Student: A phenylalanine on one of the target's helices stands out at this site. The target is a HAD superfamily hydrolase from Flavobacteriaceae, possibly a single domain of it.

Its sequence is: MTNNYIIFDMDGVLLDSEPMHQEIIYETFQLKGIPFDKTYIQTLTGMSAFPMWEKVKRDAQRTESVEELMQFHRNYFFKRLPEMKVPLVPHIKEVLEKFKNEGKHLSLASSSGRKLIDIFTQQTNIAHYFEVIMSGDDVQYSKPNPEIFLKVAQWYGLPATQFTVIEDSTNGVKAAKSANMKCIGFDNPLSGGQDLSQADLLIHSMQELL

The starting minibinder, 64 residues long, is: MSEEERERIEREAKVLASRMLEYFGERGLDIKKMTWLELKKLALDYFEFYDPQVIDAAVDIVLS

Structure prediction before any mutation:
């Protein structure tokens, strides 16, 4: 890899957060008396929360509004979160160590809010690898808008062409290419329905970066 | 973006904007007077589960 400035997405790149979200959804179903199992929950992968709860409400014949169901789910998520251990993507810590040992400059750019990013990166003890953490709080426009990646480049005072983004999502790859950055698409088996075809390089395991 | 995806985002954003006004208004916050980034942060603190593009659009609706 020729670029020395690497920007990591968080969900699906640093953290395998999808299984955690699925477990919390399952626990939410149990608390609400919704009789669906983990096989049903797997069919929800890739859906945003509002259409997901529209589907669940319909399928389970619930009388609560979608908003009430979402609020219950969110409240439970934050109550449960301190008790959970979010797994790192396999081999990602080895990649972070390798890049640091090579003298590379590492940053994190996530659509999540700063509070959630801080919780996850501190829980997993990876926050110290990153010189710059850009959050959804720091940008007006979310991916696929390139703003979040361009703000990383602006912080360093460097042209976009010196950066490589590692992303697992359709919108993230589009954002990186719109920023005129090189993009490694990580085809995470736990992510569903992502189109990484615009990435400059496709990898299927973080071991490919070792 | 497909027309279907834009329509979904707009529909969900209108719902979220209404919910934000109600939720924060009940708690004594006049979110229409916040800056764009202040409101974005508040939305992410309380409504993180929405699609980020929906959150952006909802913030725009509230501040319009």
């Amino acid at each position: 890899m020729t670029n020395n400035y690497i920007i990591f997405d968080m969900d699906g790149v640093l953290l395998d957060s999808e299984p955690m979200h699925q477990e919390i959804i399952y626990e939410t179903f149990q608390l609400k008396g919704i009789p669906f199992d983990k096989t049903y929950i797997q069919t929800l992968t890739g859906m945003s929360a509002f259409p997901m709860w529209e589907k669940v409400k319909r399928d389970a014949q619930r009388t609560e509004s979608v908003e009430e169901l979402m609020q219950f789910h969110r409240n439970y998520f934050f109550k449960r979160l301190p008790e959970m251990k979010v797994p790192l993507v396999p081999h990602i810590k080895e990649v972070l160590e390798k890049f640091k040992n090579e003298g590379k400059h590492l940053s994190l750019a996530s659509s999540s809010g700063r509070k959630l990013i801080d919780i996850f990166t501190q829980q997993t003890n990876i926050a110290h690898y990153f010189e710059v953490i850009m959050s959804g709080d720091d940008v007006q426009y979310s991916k696929p808008n390139p703003e979040i990646f361009l703000k990383v480049a602006q912080w360093y005072g460097l042209p976009a062409t010196q950066f490589t983004v590692i992303e697992d999502s359709t919108n993230g790859v589009k954002a990186a290419k719109s920023a005129n950055m090189k993009c490694i698409g990580f085809d995470n088996p736990l992510s569903g329905g992502q189109d990484l075809s615009q990435a400059d390089l496709l990898i299927h395991s973080m071991q490919e970066l070792l | 973006m497909s027309e279907e995806e834009r329509e979904r985002i707009e529909r969900e954003a209108k719902v979220l904007a209404s919910r934000m006004l109600e939720y924060f208004g009940e708690r004594g916050l006049d979110i229409k007077k916040m800056t764009w980034l202040e409101l974005k942060k508040l939305a992410l603190d309380y409504f993180e589960f929405y699609d980020p593009q929906v959150i952006d659009a909802a913030v725009d609706i509230v501040l319009s």

Tutor: That is the target's F50, which meets the binder's E12, V15 and Y50. Every structure and binding verdict here comes from prediction, not measurement. Each round substitutes binder residues in the reference, meaning the best design so far.

Student: How would you tag E12->Q + Y23->S: better, worse or tie?

Tutor: Worse, by a wide predicted margin. In helix 1, E12 rests against the target's F50, while Y23 has no consistent partner. The variant cannot be placed reliably, and neither substitution can be singled out.

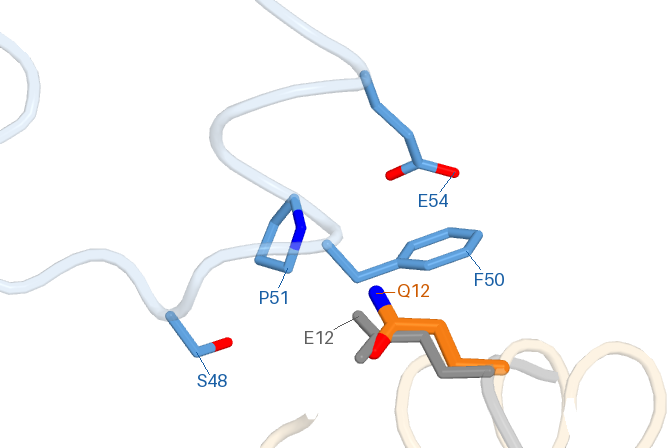
E12->Q near the target's F50 and P51, with the old side chain gray, the new one orange and target residues blue. Throughout, dashed lines are the polar contacts of just the one model drawn; the text counts only contacts that most of the models share.

Student: Is P52->S predicted to bind worse than the reference?

Tutor: Yes, far worse. P52, in helix 3, sits against the target's S111 and makes a backbone hydrogen bond to its S142. Serine only grazes the target's S142 and K143. Proline's rigid ring probably provides both the fit and the backbone shape.

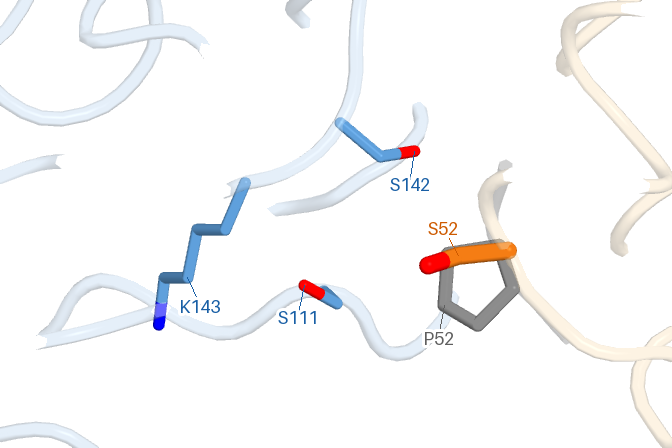
P52->S beside the target's S111, S142 and K143.

Student: Would E12->W + F49->W make a stronger or weaker candidate?

Tutor: Much weaker, the prediction suggests. The binder's loop residue F49 nestles against the target's H73, R74 and F77. Tryptophan might crowd that spot or the one at position 12, but no dependable pose emerges to tell us.

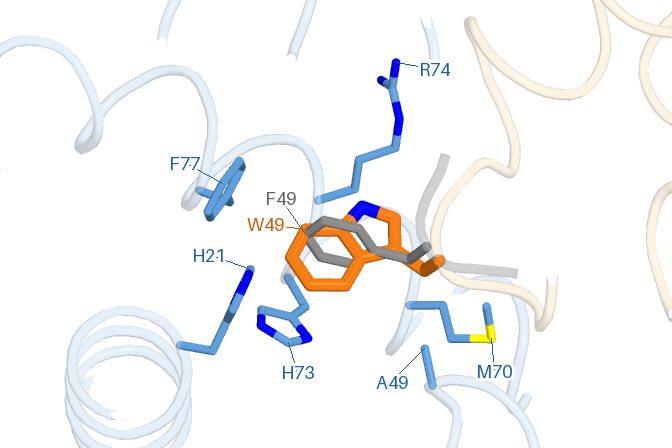
F49->W among the target's H73, R74 and F77.

Student: Should I expect L44->V + F49->M to leave binding intact or change it?

Tutor: Expect a large change for the worse. L44, in helix 2, covers the target's G113, G136 and D137. Valine is shorter, and methionine lacks F49's flat ring, so either could loosen the fit. The variant's placement is too uncertain to say which.

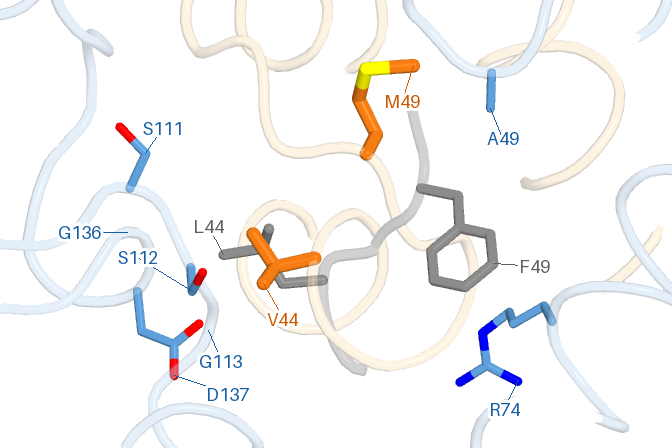
L44->V + F49->M laid onto the reference pose, near the target's R74, G113, G136 and D137.

Student: Better, worse or tie for W36->F?

Tutor: Better, as modelled, so it becomes the reference. Both rings lie against the target's Q140 from helix 2. The smaller one evidently suffices, though the contacts don't explain the gain.

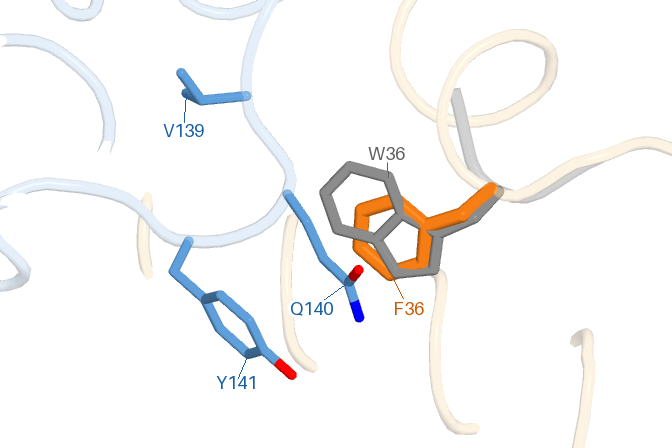
W36->F beside the target's Q140.

Student: Does L37->K bind worse than this reference?

Tutor: Yes, it is predicted to. L37, also in helix 2, makes a hydrophobic contact with the target's V139. Lysine gives that up and merely brushes the target's D137. A salt bridge gained between binder R11 and target E54 apparently doesn't compensate.

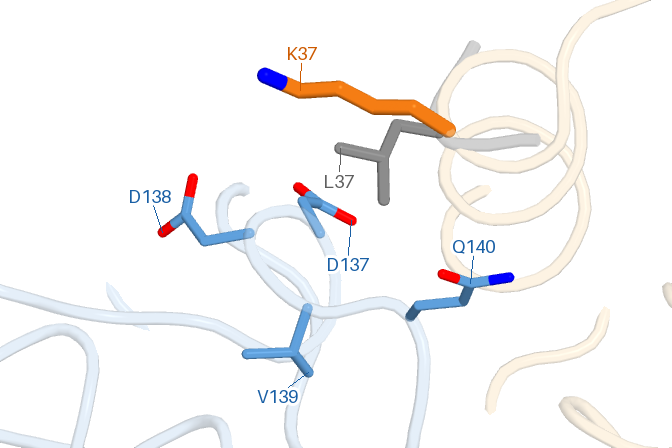
L37->K near the target's D137 and V139.

Student: Is L37->Q + D56->E a stronger or weaker prospect?

Tutor: Far weaker in the model, with no trustworthy pose. Glutamine makes the partner of the target's V139 polar. Glutamate lengthens D56, which hydrogen-bonds from helix 3 to the target's S142, including its backbone. Either could do harm.

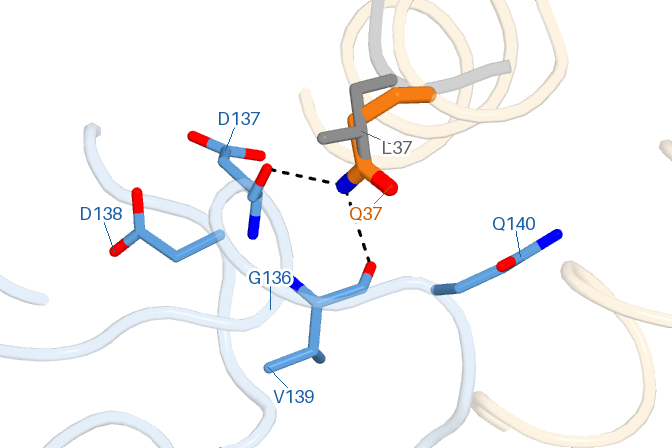
L37->Q near the target's V139 and Q140.

Student: Would E12->Q + E48->Y preserve binding or change it?

Tutor: Change it, much for the worse by prediction. Q12 still meets the target's F50. The binder's loop residue E48 touches the target's S112 and L116 and hydrogen-bonds to its G113 backbone, whereas tyrosine moves to the target's R74, F77 and F78. Losing that bond is a plausible cost, though Q12 may contribute.

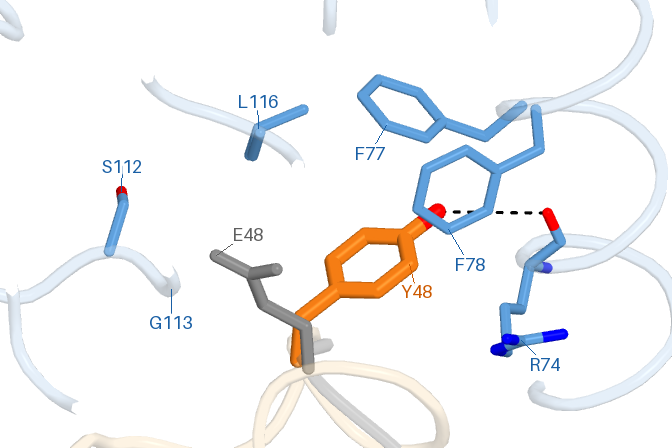
E48->Y with the target's R74, F77, F78 and G113.

Student: Which tag fits K41->R + P52->A?

Tutor: Worse, as computed. In helix 2, arginine keeps K41's contact with the target's D137 and adds a hydrogen bond to that residue's backbone. Alanine, however, hardly reaches the target's S111 and S142. Given the serine result, I suspect the missing proline.

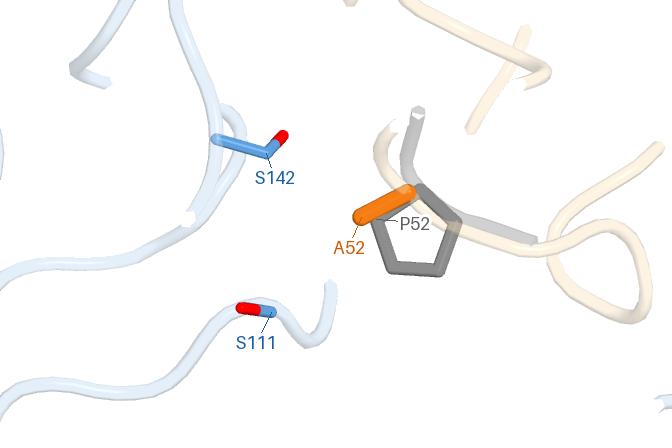
P52->A beside the target's S111 and S142.

Student: Is K40->D + L44->K worse than the reference?

Tutor: Yes, far worse in prediction, and without a credible pose. K40 hydrogen-bonds from helix 2 to the backbone of the target's G136 and V139, which short, acidic aspartate is ill suited to do. Lysine at 44 also puts charge on a snug leucine contact. Their effects can't be separated.

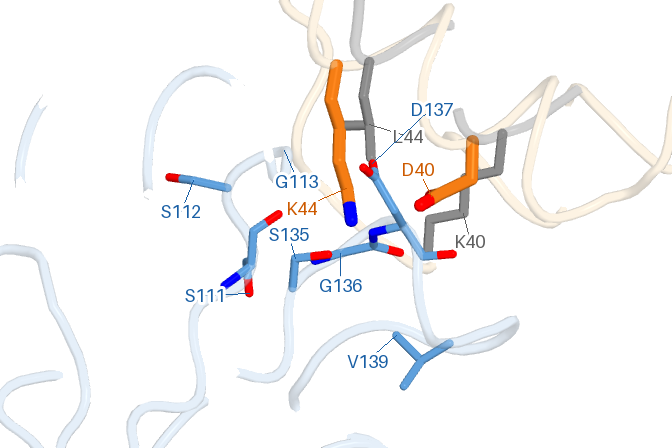
K40->D + L44->K laid onto the reference pose, near the target's G113, G136, D137 and V139.

Student: Stronger or weaker with Q53->F?

Tutor: Much weaker, the model suggests. Q53, in helix 3, only skims the target's S142, K143, P144 and N171. Phenylalanine settles against that P144, but binder P52 loses both its contact with the target's S111 and its bond to S142. The bulky ring may push its neighbour out of place.

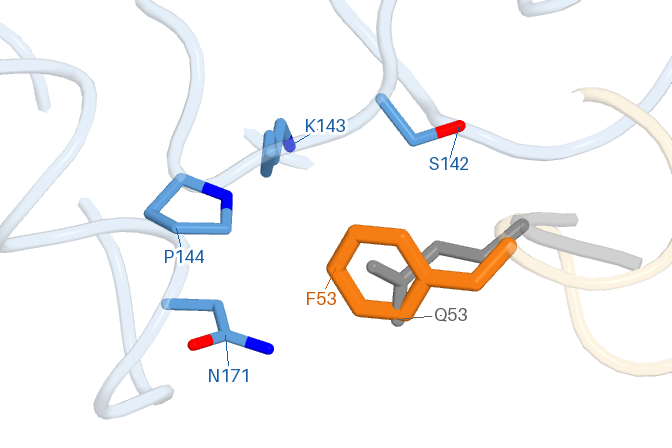
Q53->F beside the target's P144.

Student: Should D45->E + E48->Y leave binding as it is?

Tutor: Expect a change for the worse. Position 45, in helix 2, bonds to the target's R74 through its own backbone, and glutamate preserves that. Tyrosine again abandons the target's G113 for its F77 and F78, making it the likelier cause, although it is never tested alone.

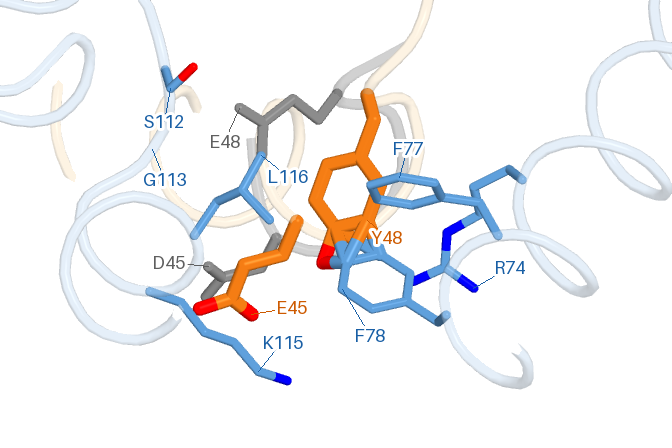
D45->E + E48->Y near the target's R74, F77, F78 and G113.

Student: How would you tag E12->D + F49->Y?

Tutor: Far worse, by prediction. The shorter aspartate scarcely reaches the target's F50 and P51. Tyrosine keeps the target's R74 and F77 and makes a backbone-to-backbone hydrogen bond with its A49, but loses its H73. Either the lost reach or the added hydroxyl could be responsible.

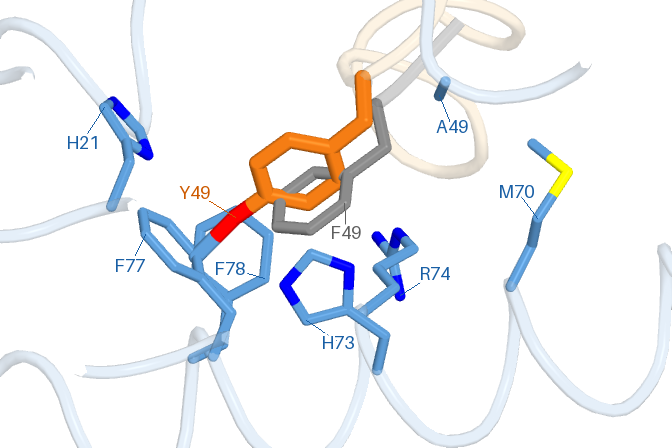
F49->Y among the target's A49, H73, R74 and F77.

Student: Is L37->Q alone worse than the reference?

Tutor: Yes, the predicted drop is large. Like lysine, glutamine leaves the target's V139 and only grazes its D137, while binder E48 loses the target's S112. So this substitution is harmful even without D56->E, and position 37 seems to need a hydrophobic side chain.

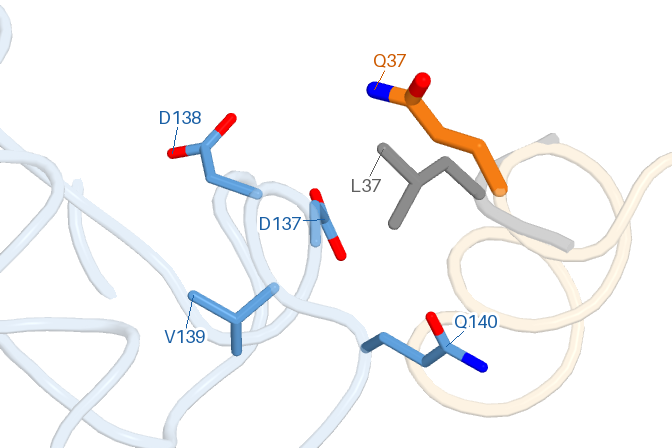
L37->Q near the target's D137 and V139.

Student: Would F49->E give a stronger or weaker candidate?

Tutor: A far weaker one, as modelled. Glutamate forms a salt bridge with the target's R74 and touches its M70, but gives up the ring's contacts with the target's A49, H73 and F77. Filling this partly aromatic pocket appears to matter more than pairing charges.

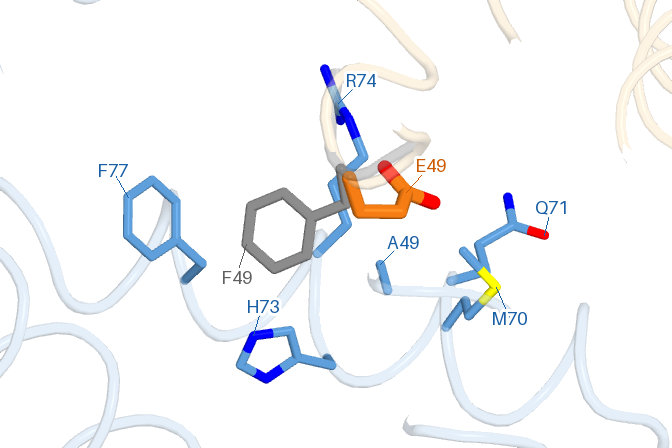
F49->E with the target's M70, H73, R74 and F77.

Student: Should I expect Y23->F + Q53->L to change binding?

Tutor: Yes, for the better in the prediction, and both are carried forward. F23, like the tyrosine, has no lasting target contact. L53 rests on the target's P144, and binder K40 gains a hydrogen bond to the target's S142. Binder P52 loses its bond to that serine but, unlike with phenylalanine at 53, stays on the target's S111. Leucine may fit without crowding, though F23 could share the credit.

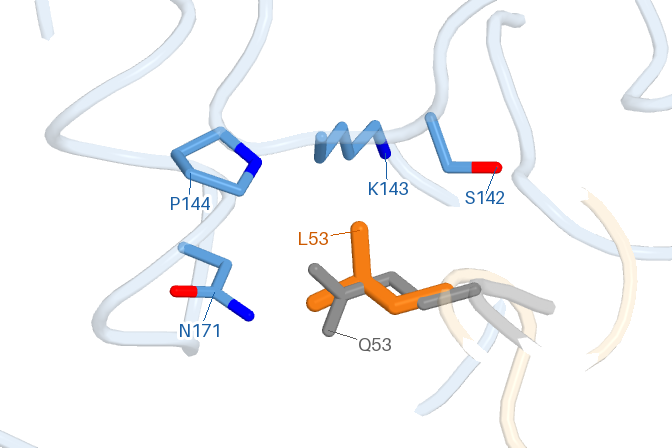
Q53->L beside the target's P144.

Student: Better, worse or tie for R19->M + Y50->N?

Tutor: Better, as computed, and both are kept. R19, in helix 1, has no steady partner, whereas methionine spreads across the target's F50, V66, E67 and M70. The binder's loop residue Y50 lies on the target's F50 and M70, while asparagine instead hydrogen-bonds to that F50's backbone. Methionine plausibly takes over the hydrophobic role, but neither substitution is isolated. Nearby, binder F23 now reaches the target's Q71, binder Y46 switches its backbone bond from the target's R74 to Q71, and binder E12 shifts from the target's F50 to P51.

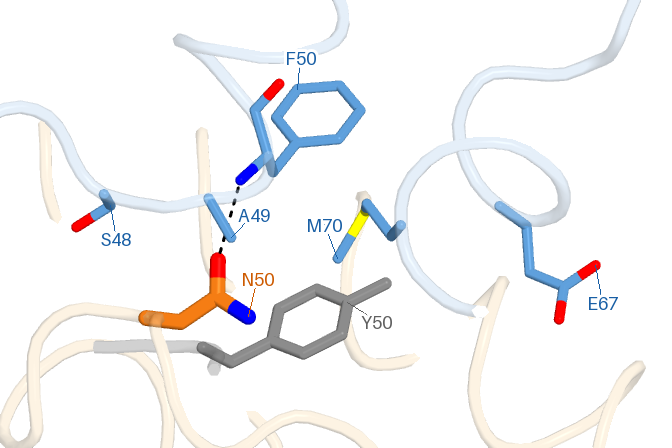
Y50->N near the target's F50 and M70.

Student: Which design comes out best overall?

Tutor: That one, carrying R19->M + Y23->F + W36->F + Y50->N + Q53->L. It is predicted to bind far better than the start, with a confidently modelled interface.

Its sequence is: MSEEERERIEREAKVLASMMLEFFGERGLDIKKMTFLELKKLALDYFEFNDPLVIDAAVDIVLS

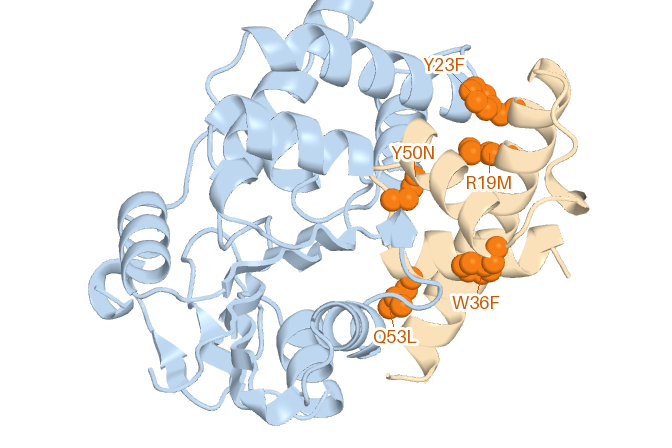
The final complex, with the target pale blue, the binder pale orange and side chains that differ from the start as orange spheres.

Student: So what does this target want from a binder?

Tutor: The predictions favor well-fitted nonpolar side chains. The clearest cases are the binder's F49 against the target's R74 and F77, L37 on its V139, P52 on its S111, and phenylalanine over tryptophan at 36 beside its Q140. With less certainty, since the substitutions come in pairs, they favor binder M19 with N50 around the target's F50, L53 on its P144, F23 by its Q71, and keeping E12 and L44.

Around these, the favored design keeps hydrogen bonds to the target's backbone: binder K40 to G136 and V139, E48 to G113, and D56 to S142. The predictions argue against polar residues at binder position 37, an acid at 49, replacing the proline at 52, phenylalanine at 53 and probably tyrosine at 48. A new salt bridge or hydrogen bond is not expected to repay the loss of a close nonpolar fit.